# Minibinder variants against an Acidithiobacillus 4Fe-4S ferredoxin

The binder covered a patch of strands and loops, along with a short helical segment, on an Acidithiobacillus protein annotated as an iron-sulfur-binding 4Fe-4S ferredoxin. This surface offered nonpolar side chains and exposed backbone groups, flanked by a glutamate and a lysine.

Target sequence: MGANDDMDPLLKPQTPMHEQERTPEFTEATAPKGLQHNHRVKAGVWGRLTVLEGALRYCLEDGSGRHWVLRADDSVWIPPDVPHRVEFMGPTRFYLSFWH

Starting binder sequence: MNPFYEIIMTFVDAYFPDRGDPDVRRARRLVHLYFRAYARGGGGSRRAMRRYQRQIEAILRRKAPAFLDLFRRLIRRLLAQ

The 81-residue binder met the patch mainly through helix 1, while helix 4 lay against target Glu21 and its neighbors. All structures and binding effects described here were predicted computationally, not measured. Each variant was made from and compared with the baseline, meaning the best design up to that point.

## 1. A14M

A14M, in helix 1, ranked far worse than the starting baseline. Binder Ala14 had rested on target Pro32 and formed a backbone-to-backbone hydrogen bond with Gly34. Methionine kept these contacts and reached target Phe26, His39 and Leu96. It may have crowded binder Phe11, which also used Phe26 and Leu96 in the baseline.

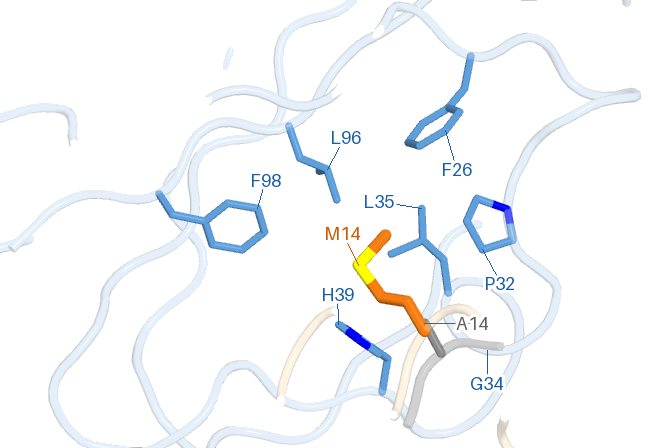
A14M is shown with the old side chain in gray, the new one in orange, and target residues including Phe26, Pro32, His39 and Leu96 in blue. In every panel, a dashed line is a polar contact in that particular model; only those that persist from model to model count as bonds in the text.

## 2. R77L

By the score, R77L in helix 4 was far inferior. Binder Arg77 had both lain against target Glu21 and formed a salt bridge with it. Leucine still touched the glutamate but could not pair with its charge, which probably accounted for the drop.

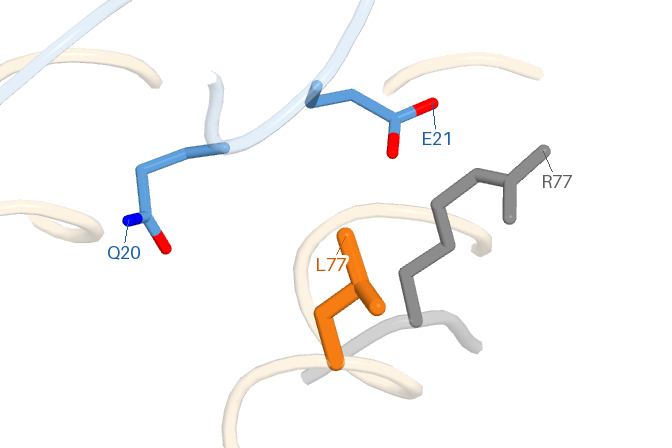
R77L is shown beside target Gln20 and Glu21.

## 3. I7E

The helix 1 substitution I7E ranked far worse than the baseline. Binder Ile7 had sat against target Phe98, but the variant could not be placed reliably, so its contacts were unknown. Burying a carboxylate beside an aromatic ring is generally costly and was a plausible cause.

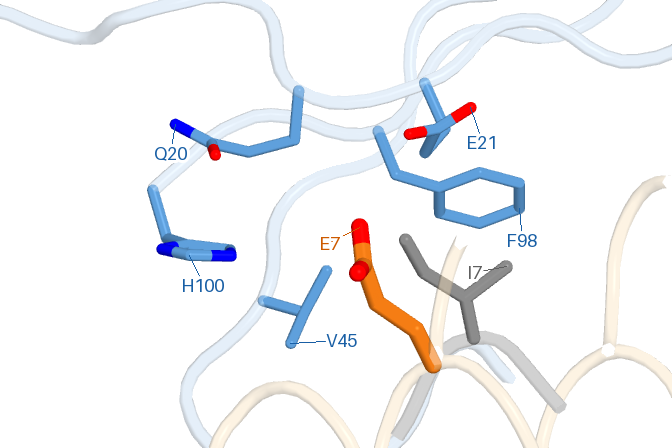
I7E is shown with target Gln20, Glu21, Val45, Phe98 and His100.

## 4. I7G

I7G was also far inferior by the score, and it likewise gave no dependable model of the complex. Glycine removed the side chain that had covered target Phe98, and its flexibility may also have destabilized helix 1.

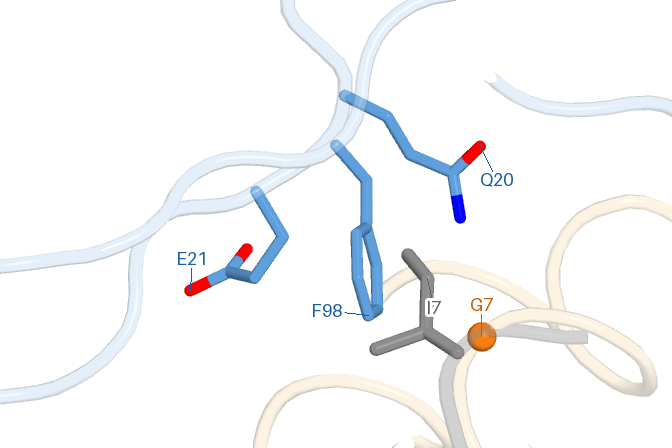
I7G is shown with target Gln20, Glu21 and Phe98.

## 5. A14L

A14L ranked about level with the baseline and was not kept. Leucine preserved alanine's contact with target Pro32 and the backbone hydrogen bond to Gly34, and it added packing against Gly34, Leu35 and His39.

Binder Phe11 lost target Phe26 here just as it had with A14M, so that loss alone could not explain the methionine result. Leucine may have been tolerated because it did not extend toward target Phe26 and Leu96.

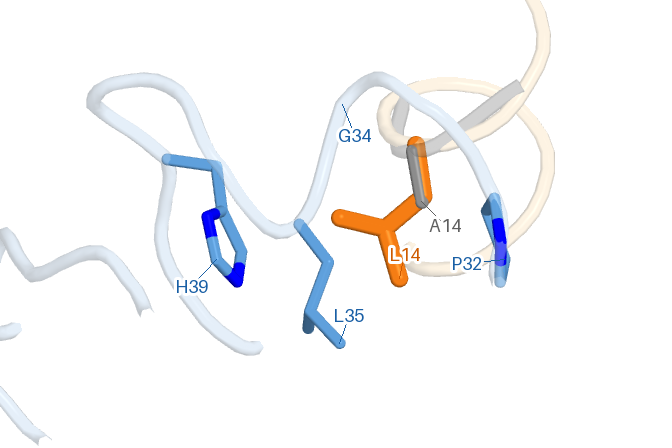
A14L is shown among target Pro32, Gly34, Leu35 and His39.

## 6. D13F

With D13F in helix 1, the design ranked far worse. Binder Asp13 had formed a salt bridge with target Lys42, whereas phenylalanine found no consistent partner, and binder Met9 also lost contact with the lysine. The acid may have been especially useful because binder Arg19 and Arg28 placed positive charge near that same lysine.

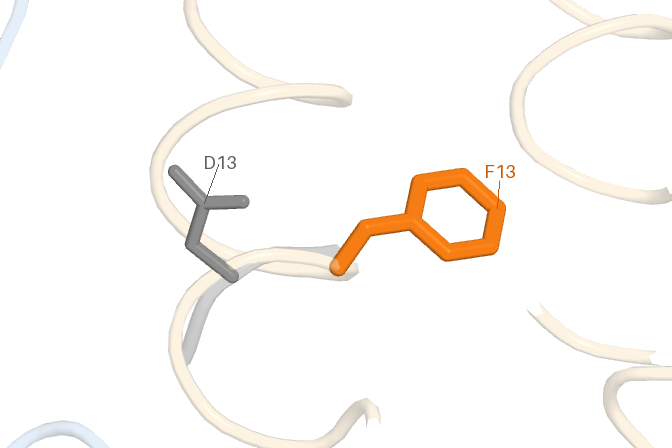
D13F is shown with the old binder laid onto the new pose and no target residue close enough to draw.

## 7. I7F

I7F proved far inferior to the baseline by the score. The ring kept isoleucine's contact with target Phe98 and extended to Glu21 and Thr23. Meanwhile, binder Phe4 lost target Gln20, and binder Arg73 lost target Pro24. The larger side chain may have fitted only by shifting its neighbors.

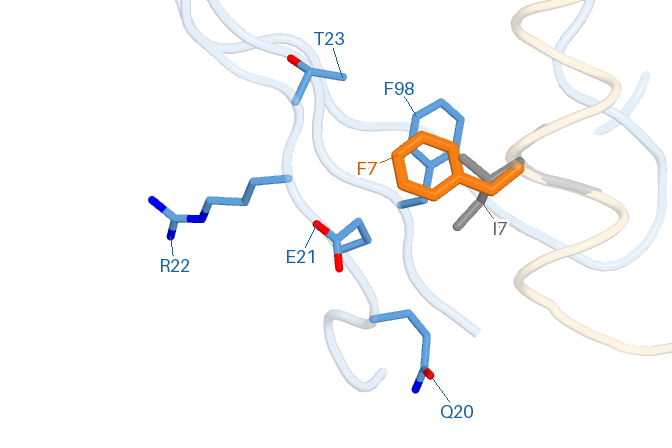
I7F is shown with target Gln20, Glu21, Arg22, Thr23 and Phe98.

## 8. Y15F

Y15F, near the end of helix 1, ranked far worse. Phenylalanine lay against target Pro32 as tyrosine had, and no hydrogen bond to the target had been seen for the missing hydroxyl. Contacts at this position therefore did not explain the result. Binder Phe11 lost target Phe26 and Pro32, which suggested an indirect effect.

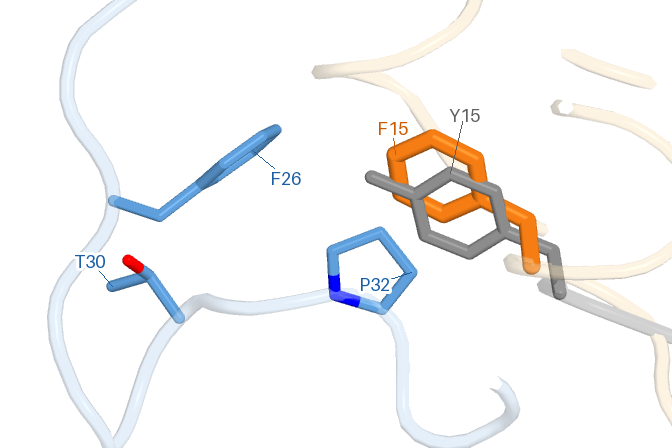
Y15F is shown near target Phe26, Thr30 and Pro32.

## 9. T10S

The variant carrying T10S in helix 1 was far inferior by the score. Binder Thr10 had packed against target Val41 and hydrogen-bonded to the backbone of Lys42. Serine still touched the valine but lost the hydrogen bond despite having a hydroxyl. Threonine's methyl group may have both filled space and held the hydroxyl in position.

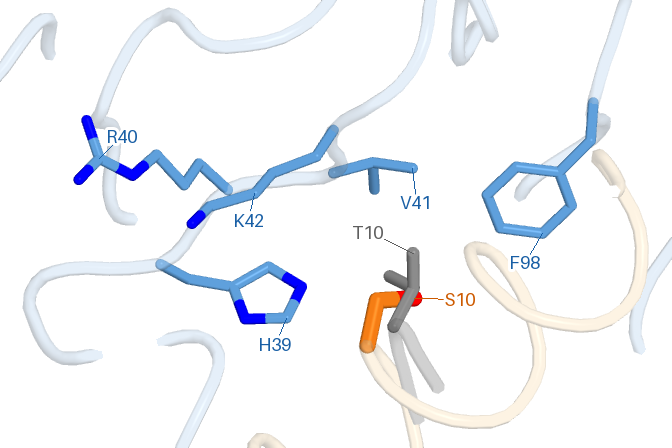
T10S is shown with target His39, Arg40, Val41, Lys42 and Phe98.

## 10. T10D

T10D ranked far worse as well. Aspartate retained both the contact with target Val41 and the hydrogen bond to the Lys42 backbone, so that bond was evidently not sufficient. One likely cost was stripping water from a charged group in partly nonpolar surroundings.

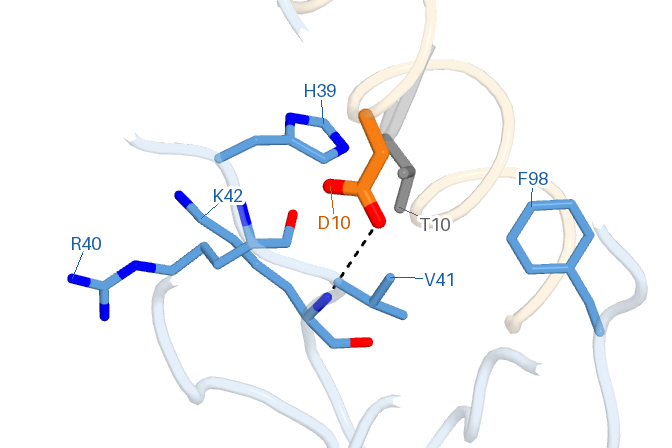
T10D is shown beside the target segment from His39 to Lys42, with target Phe98.

## 11. Y15D

By the score, Y15D was far inferior to the baseline. The modelled complex was too uncertain for contacts to be assigned. Aspartate removed the ring that had lain against target Pro32, and a short, charged side chain was presumably a poor replacement for that packing.

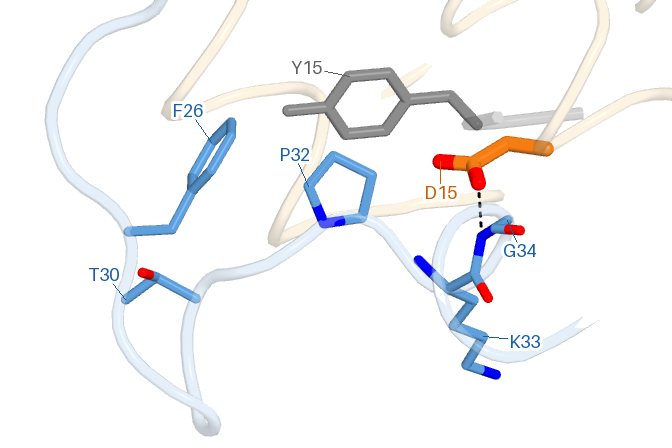
Y15D is shown with target Phe26, Thr30, Pro32, Lys33 and Gly34.

## 12. F11N

F11N, in helix 1, ranked far worse. Binder Phe11 had contacted target Thr23, Phe26, Pro32, Leu96 and Phe98. Asparagine only grazed Thr23 and Phe98, and binder Ala14 lost target Pro32. A small polar amide appeared poorly suited to this largely hydrophobic surface.

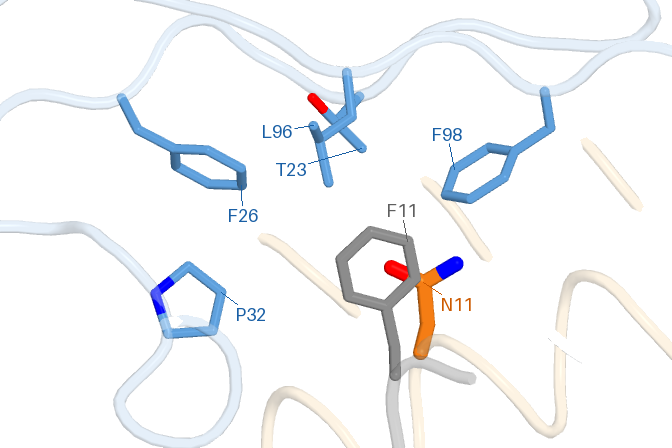
F11N is shown among target Thr23, Phe26, Pro32, Leu96 and Phe98.

## 13. T10L

T10L left the design far inferior by the score. Leucine kept the contact with target Val41 and added His39 and Phe98, but gave up the hydrogen bond to the Lys42 backbone. Together with serine and aspartate, it suggested that the site favored threonine's combination of a compact branched shape and a neutral hydroxyl.

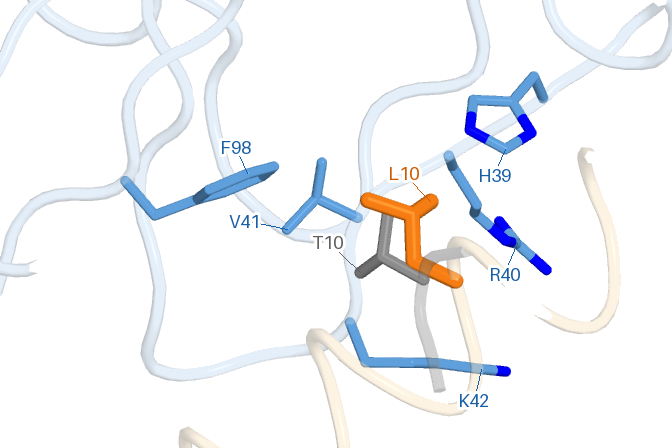
T10L is shown with target His39, Arg40, Val41, Lys42 and Phe98.

## 14. F11L

F11L ranked better and became the new baseline. Of the target residues that phenylalanine had touched, leucine kept only Phe98. Elsewhere, binder Ala14 gained target Leu35, binder Pro17 gained target Gly34, and binder Leu70 gained target Thr23. Binder Pro3 and Arg73 lost their packing against target Gln20 and Pro24, respectively.

A smaller side chain that, unlike asparagine, remained hydrophobic may have let the surrounding binder settle more favorably. The breadth of one residue's contacts was thus a poor guide to predicted binding.

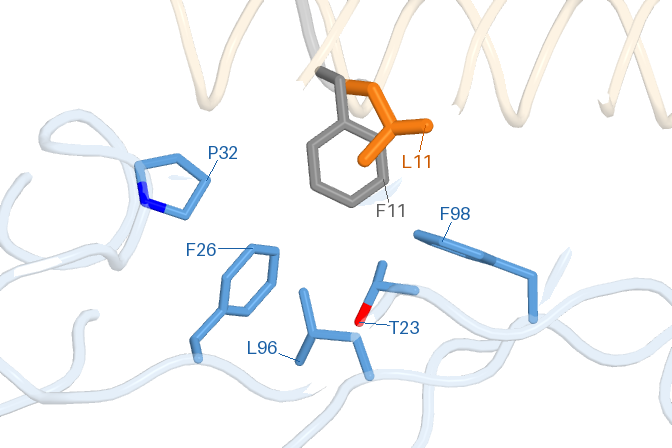
F11L is shown among target Thr23, Phe26, Pro32, Leu96 and Phe98.

## 15. E6S

E6S, added to helix 1 of the F11L baseline, was superior by the score and was carried forward. Binder Glu6 had lain against target Lys42 and Val45 without forming a salt bridge. Serine gave up the lysine contact, kept the valine, and hydrogen-bonded to the backbone of target Ala43. No other contacts changed, so the gain plausibly came from a short polar side chain pairing with the exposed loop backbone.

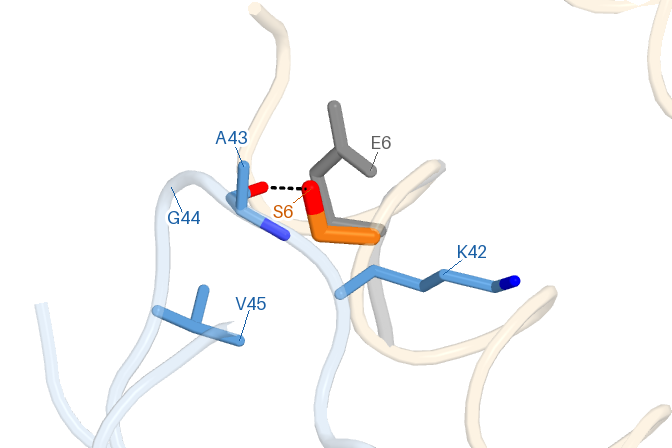
E6S is shown beside target Lys42, Ala43, Gly44 and Val45.

## 16. M9Q

M9Q, in helix 1, ranked about the same as the E6S/F11L baseline and was not adopted. Glutamine lay against target Lys42 just as methionine had. The two side chains have similar reach, which seemed to matter more here than polarity.

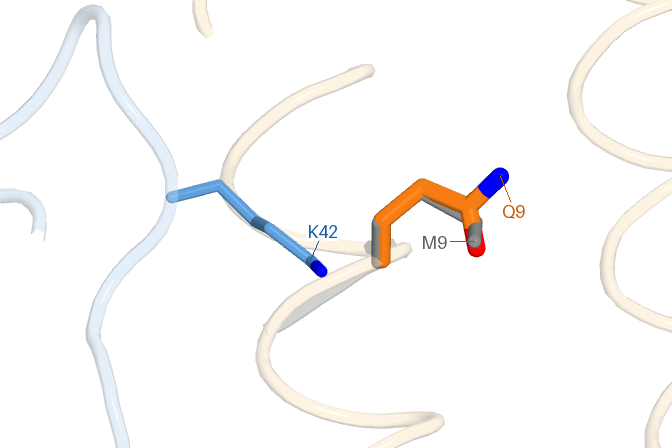
M9Q is shown next to target Lys42.

## The final design

The best design overall was E6S/F11L. It ranked far better than the start, and its interface was predicted with confidence.

Final binder sequence: MNPFYSIIMTLVDAYFPDRGDPDVRRARRLVHLYFRAYARGGGGSRRAMRRYQRQIEAILRRKAPAFLDLFRRLIRRLLAQ

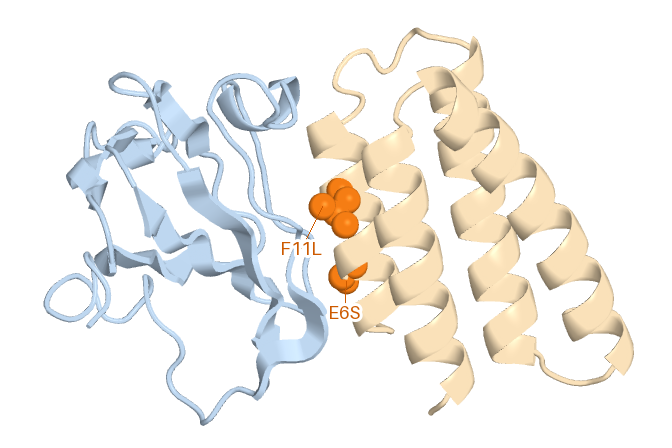
The whole final complex is shown with the target in pale blue, the binder in pale orange, and the E6S/F11L side chains as orange spheres.

## What this target wanted from a binder

The predictions favored medium-sized aliphatic side chains against target Phe98, supplied by binder Ile7 and Leu11. Glutamate, glycine and phenylalanine all ranked far worse at position 7. At position 11, leucine outranked phenylalanine, while asparagine fell far behind.

Along the target loop from Val41 to Val45, the predictions favored small, neutral hydroxyl side chains that bonded to the backbone: binder Ser6 to target Ala43, and binder Thr10 to target Lys42. Serine, aspartate and leucine were all poor substitutes for that threonine.

The preferred charge pairs were binder Asp13 with target Lys42 and binder Arg77 with target Glu21, and a hydrophobic replacement at either binder position was heavily penalized. Binder Arg73 also paired with target Glu21 but was not varied.

Near target Pro32, the predictions favored tyrosine over phenylalanine or aspartate at binder position 15, and alanine or leucine over methionine at position 14. Binder position 9 accepted methionine or glutamine. The rankings argued against adding bulk merely to touch more of the target, since larger side chains at binder positions 7, 10 and 14 reached further without improving predicted binding.